# Nanobody variants against Streptomyces PqqD

The starting design was a 123-residue nanobody modelled against the strands of coenzyme PQQ synthesis protein D (PqqD) from Streptomyces. All structures and binding outcomes here were computed, not measured.

Target sequence: MKLRNRKHLVVTDTDYGAVLLDTKSGQYWQLNPPGAVIVRTLLDGEGPDEAIRRVTDRFDVETERATTDVHALIEAMRSAGVVEK

Starting design: DVQLVESGGGLVQPGGSLRLSCAASGFTISGYLMSWFRQAPGKEREFIGAIDWNGDFTYYADSEKGRFTISRDNSKNTLYLQMNSLRPEDTAVYYCAARRRRNDNSESKPDYWGQGTLVTVSS

Numbering is sequential along each chain and follows no antibody scheme. In CDR3, Ser106 and Ser108 paired backbone to backbone with target Gln30 and Tyr28, while Asn105 hydrogen-bonded to target Asn32. Leu33 of CDR1 also rested on target Tyr28. Framework Phe47 and the CDR2 aromatics Trp53, Phe57 and Tyr59 covered a surface around target Thr12, Thr14, Val19 and Leu21.

Each round changed the best nanobody so far, called the template, and was ranked against it.

## Round 1: L33R

Leu33 in CDR1, which lay against target Tyr28, became arginine. Predicted binding went down, and the starting design remained the template. The variant could not be placed reliably, but a long, charged side chain probably fitted poorly in a spot suited to a compact hydrophobic one.

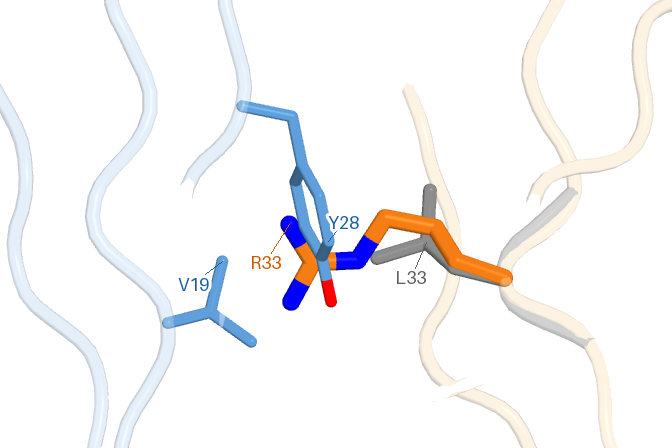
L33R laid onto the earlier pose near target Val19 and Tyr28, with the old side chain gray, the new one orange and target residues blue. The close-ups each come from a single predicted structure, whose polar contacts are dashed; a bond that most other predictions lack is treated as absent in the text.

## Round 2: Y59W

Tyr59 in CDR2, which covered target Thr12, Val19 and Leu21, became tryptophan. Placed in the template, Y59W shifted predicted binding favorably and was kept. Trp59 held those contacts, reached target Val10 and hydrogen-bonded to Thr12. The larger ring likely covered this mostly nonpolar patch more fully while offering its NH to the threonine.

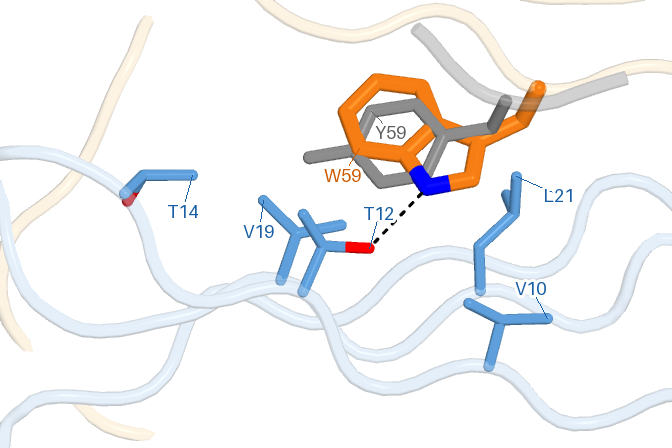
Y59W with target Val10, Thr12, Val19 and Leu21.

## Round 3: R99M+N105F+S108G

In CDR3, Arg99 and Ser108 both touched target Tyr28, Arg99 also bonded to the backbone of target Gly26, and Asn105 bonded to target Asn32. Following the three changes, the complex was predicted to be less stable, and the template stood.

Phe105 reached a hydrophobic group including target Trp29, Leu31, Leu73 and Met77, but the bonds to Asn32 and Gly26 disappeared. Gly108 retained only its backbone pairing. The added burial apparently did not repay these losses, though no single change could be blamed.

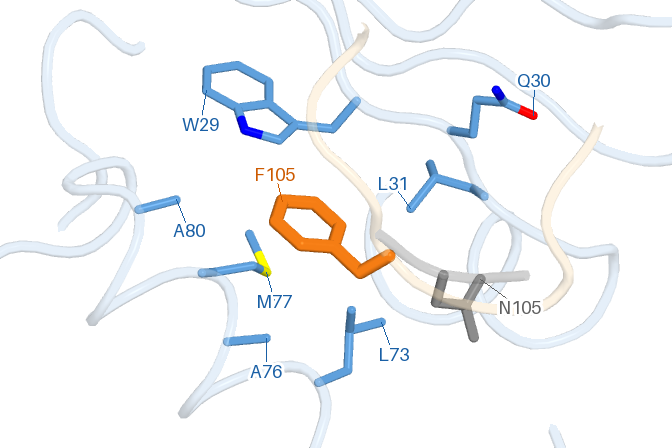
N105F with target Trp29, Leu31, Leu73, Ala76 and Met77.

## Round 4: W59T+N105H+S108V

These changes replaced Trp59 on the target patch around Val19, Asn105 at target Asn32, and Ser108 at target Tyr28. The variant was predicted to bind far worse and was dropped. It gave no dependable pose. Removing the broad ring and disturbing the Asn32 bonds may have loosened the CDR2 and CDR3 contacts at once.

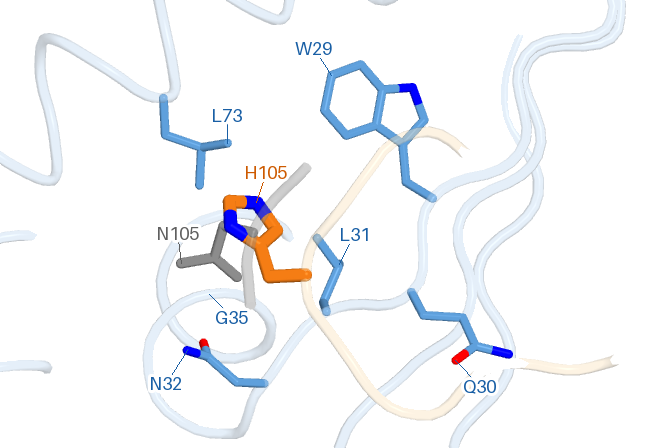
N105H with target Trp29, Leu31, Asn32 and Leu73.

## Round 5: R99M+R101P+S108F

Within CDR3, Arg99 contacted target Gly26 and Tyr28, Arg101 grazed target Tyr16 and Gln30, and Ser108 paired with Tyr28. With all three replaced, contact with the target was expected to weaken, so none was kept. The binding geometry was uncertain. Proline could have constrained the loop, or phenylalanine crowded the strand pairing.

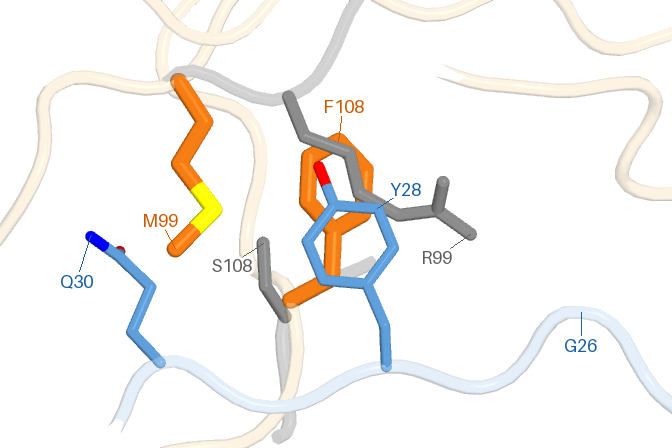
S108F and R99M with target Gly26, Tyr28 and Gln30.

## Round 6: R101L+N105Y

Arg101, at the fringe of target Tyr16 and Gln30, became leucine, and Asn105, bonded to target Asn32, became tyrosine. Predicted binding fell sharply, and the pair was discarded. No trustworthy pose emerged, so loss of the asparagine's hydrogen bonds was only a plausible cause.

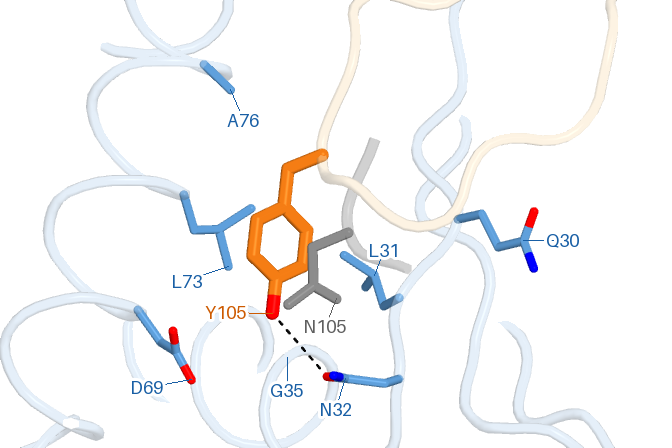
N105Y with target Gln30, Leu31, Asn32 and Leu73.

## Round 7: D56R+R102D

Asp56 in CDR2, which had no lasting target contact, became arginine. Arg102 in CDR3, whose backbone bonded to target Gln30, became aspartate. Together they moved computed binding in a favorable direction and entered the template.

Arg56 formed a salt bridge with target Asp15, while Asp102 preserved the backbone bond. Binder Arg100 and Asn103 also gained bonds to target Gln30 and Leu31, respectively. A positive charge facing Asp15 was a likely benefit, but neither change was tested alone.

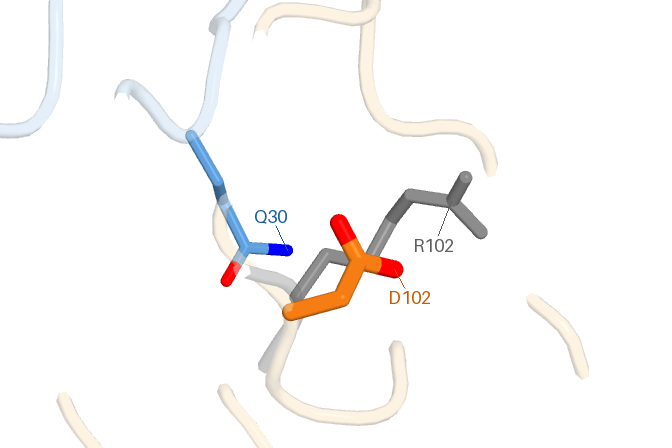
R102D with target Gln30.

## Round 8: R101I

Arg101, which in this template formed a salt bridge with target Asp15, became isoleucine. The modelled complex was less stable afterward, and arginine stayed. Ile101 leaned on target Tyr16, while binder Asn103 lost its hold on target Tyr16 and Leu31. In this version of the loop, the nonpolar contact seemingly could not replace what was lost.

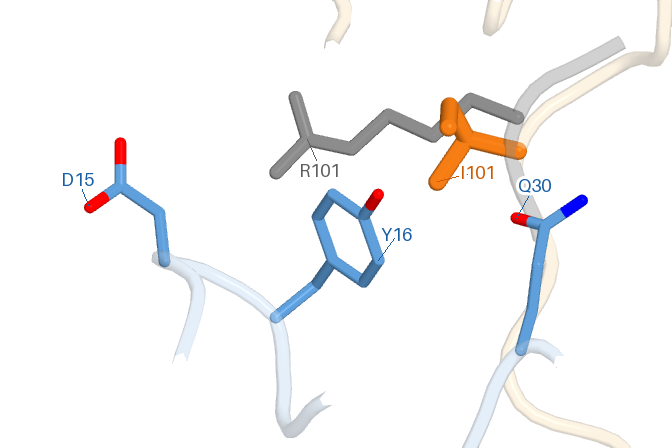
R101I with target Asp15, Tyr16 and Gln30.

## Round 9: S108V

Ser108, paired with target Tyr28 and hydrogen-bonded to target Gln30, became valine. This variant was set aside, as it was predicted to bind worse. Val108 kept the pairing and touched target Tyr28, Trp29 and Gln30, but the Gln30 bond vanished, as did the bond from binder Trp59 to target Thr12. Those polar losses may have outweighed the extra packing in this template.

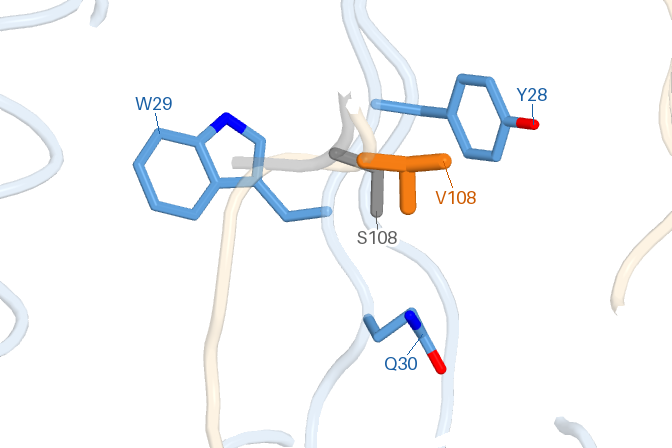
S108V with target Tyr28, Trp29 and Gln30.

## Round 10: W59Y+N105Y

Tyrosine replaced both Trp59, on target Thr12, Val19 and Leu21, and Asn105, which engaged target Gln30, Leu31 and Asn32. With the pair applied, the association was expected to weaken greatly, and the template was unchanged. The variant had no reliable placement. Tyr59 had already ranked below tryptophan, and a ring at position 105 probably added to the cost.

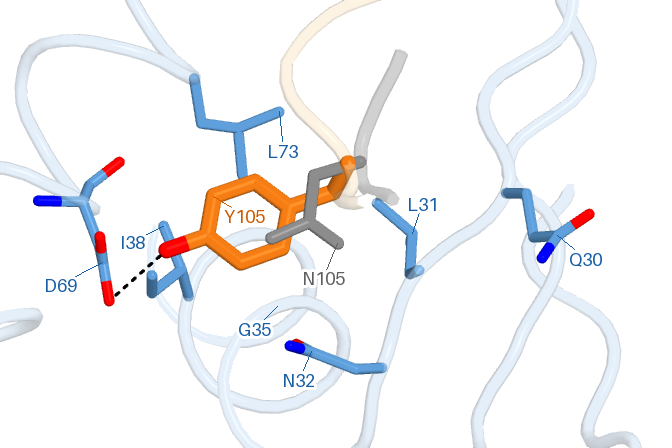
N105Y with target Gln30, Leu31, Asn32 and Ile38.

## Round 11: R101I+D102R+S108V

Before these CDR3 changes, Arg101 bridged to target Asp15, the Asp102 backbone bonded to target Gln30, and Ser108 held target Tyr28 and Gln30. Predicted binding went up, and all three changes were carried forward.

Ile101 and Val108 both lay against Tyr28, while Arg102 only brushed Gln30. Binder Phe37 and Arg99 gained contacts with target Gly26, and binder Trp53 with target Tyr16. R101I and S108V had each ranked worse alone, so their effects depended on context. Shared packing around Tyr28, or a loop reshaped by the return of Arg102, could have made the difference.

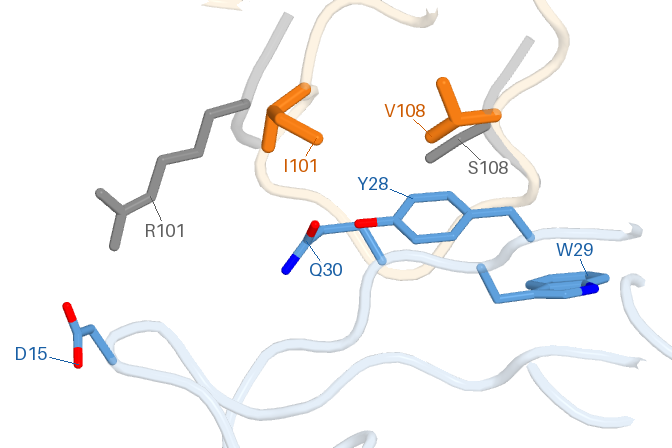
S108V and R101I with target Asp15, Tyr28, Trp29 and Gln30.

## Round 12: D104T

Asp104 in CDR3, in marginal contact with target Gln30 and Leu31, became threonine. In the template, this shifted predicted binding favorably, and it was retained. Thr104 only skimmed target Gln30 and Asn32, so the contacts did not explain the gain.

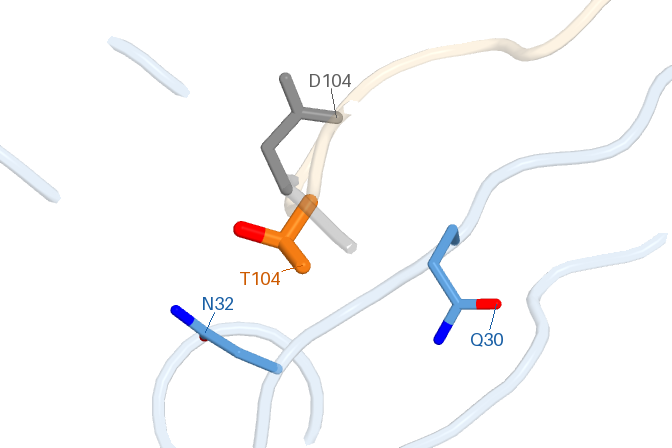
D104T with target Gln30 and Asn32.

## Round 13: N105Y

Asn105 paired with the backbone of target Gln30 and bonded to both the backbone and side chain of target Asn32. Following N105Y alone, the complex was predicted to be far less stable, and asparagine stayed.

Tyr105 rested on target Leu31 and Leu73 but made none of those bonds, although binder Thr104 picked up a backbone bond to Asn32. This suggested that the small amide's hydrogen bonds mattered more than hydrophobic contact, in line with the earlier replacements here.

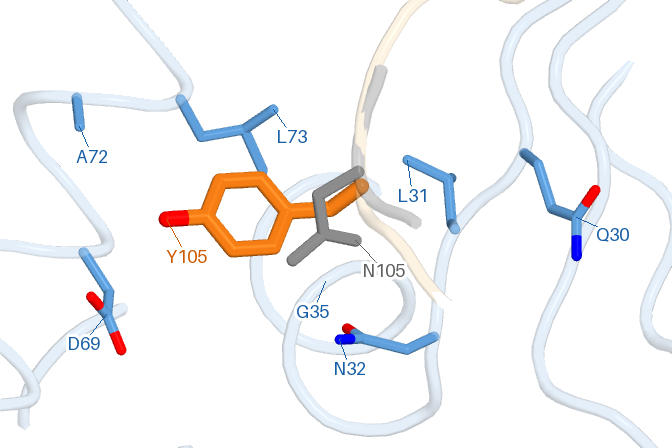
N105Y with target Gln30, Leu31, Asn32 and Leu73.

## Round 14: F57R+S106N

Phe57 in CDR2 lay along target Thr12, Asp13 and Thr14, and Ser106 in CDR3 paired with target Gln30. The variant replacing both was predicted to bind worse and was dropped.

Asn106 kept the pairing. Arg57 touched Thr12 and bonded to the Asp13 backbone, but the salt bridge from binder Arg56 to target Asp15 was lost. Adjacent arginines may have interfered with each other, though a cost from S106N could not be excluded.

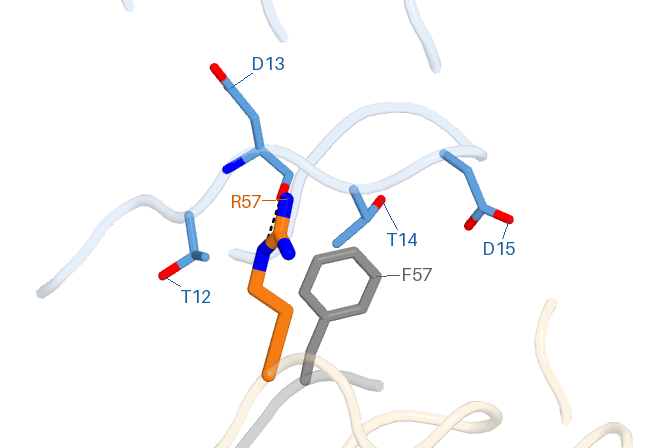
F57R with target Thr12, Asp13, Thr14 and Asp15.

## Round 15: L33I+T104N

Leu33, against target Tyr28, became isoleucine, and Thr104, loosely beside target Gln30 and Asn32, became asparagine. With both applied, contact with the target was expected to strengthen, and the variant became the template.

Ile33 stayed on Tyr28, and Asn104 settled against Asn32. Binder Phe47 gained a backbone bond to target Lys24, while binder Phe57 and Trp59 reached target Tyr16 and Tyr28, respectively. The whole interface may have seated more closely, with neither change's share isolated.

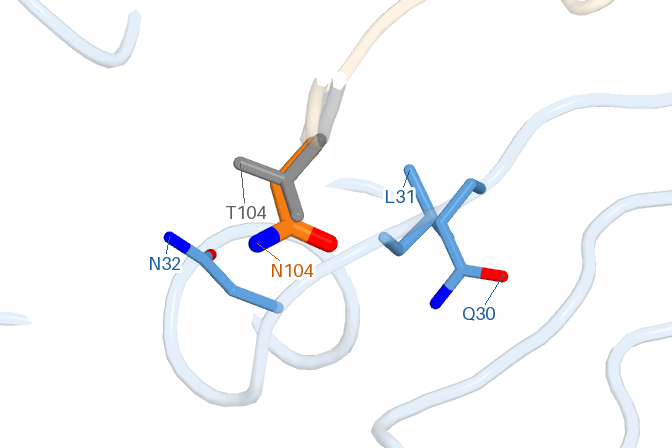
T104N with target Gln30, Leu31 and Asn32.

## Round 16: I101L+N105W+E107F

In CDR3, Ile101 touched target Gln30, Asn105 bonded to target Gln30 and Asn32, and Glu107 bonded to target Gln27 while resting on target Trp29. Predicted binding dropped steeply with the three changes, and none was kept. No pose was credible. Large aromatics in place of two hydrogen-bonding residues likely disrupted the fit along the target strand.

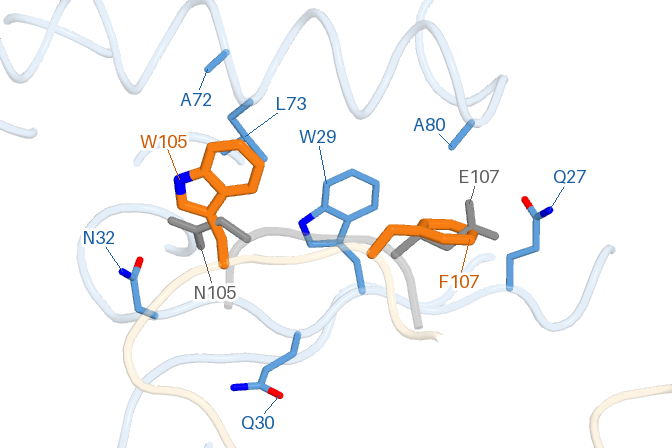
N105W and E107F with target Gln27, Trp29, Gln30 and Asn32.

## Best design: L33I+D56R+Y59W+R101I+D104N+S108V

The template from round 15 ranked highest. It was predicted to bind far better than the start, and its interface was modelled with confidence.

Final sequence: DVQLVESGGGLVQPGGSLRLSCAASGFTISGYIMSWFRQAPGKEREFIGAIDWNGRFTWYADSEKGRFTISRDNSKNTLYLQMNSLRPEDTAVYYCAARRIRNNNSEVKPDYWGQGTLVTVSS

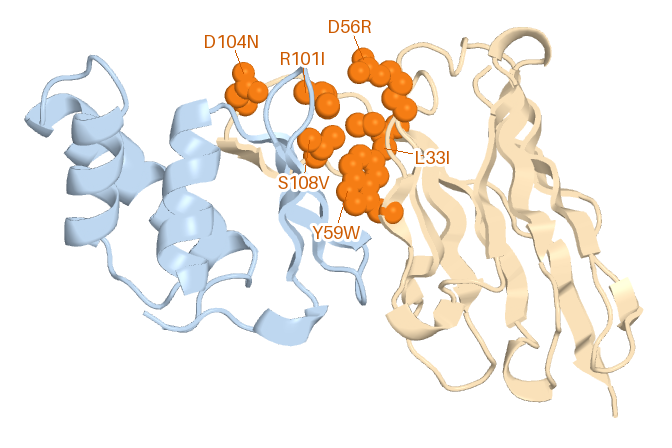
The final complex, with the target pale blue, the binder pale orange and side chains that differ from the start as orange spheres.

## What this target wants from a binder

The predictions favored a CDR3 paired with the target backbone at Tyr28 and Gln30, with the small amide of binder Asn105 bonded to target Asn32. In CDR2, they favored tryptophan at position 59 over target Thr12, Val19 and Leu21. Combined changes lent less direct support to a positive residue at 56 facing target Asp15, an aromatic at 57 and glutamate at 107.

Target Tyr28 was best served by a compact hydrophobic residue at binder position 33, with Arg99 alongside and Phe47 covering the neighboring target loop. Binder Ile101 and Val108 were favored only together and with Arg102. At position 104, a small neutral polar residue was preferred to aspartate.

The predictions argued against arginine at binder position 33 and against judging CDR3 changes apart from their neighbors. Above all, they disfavored rings at position 105: every variant carrying one ranked lower, even when it reached the hydrophobic surface around target Leu73.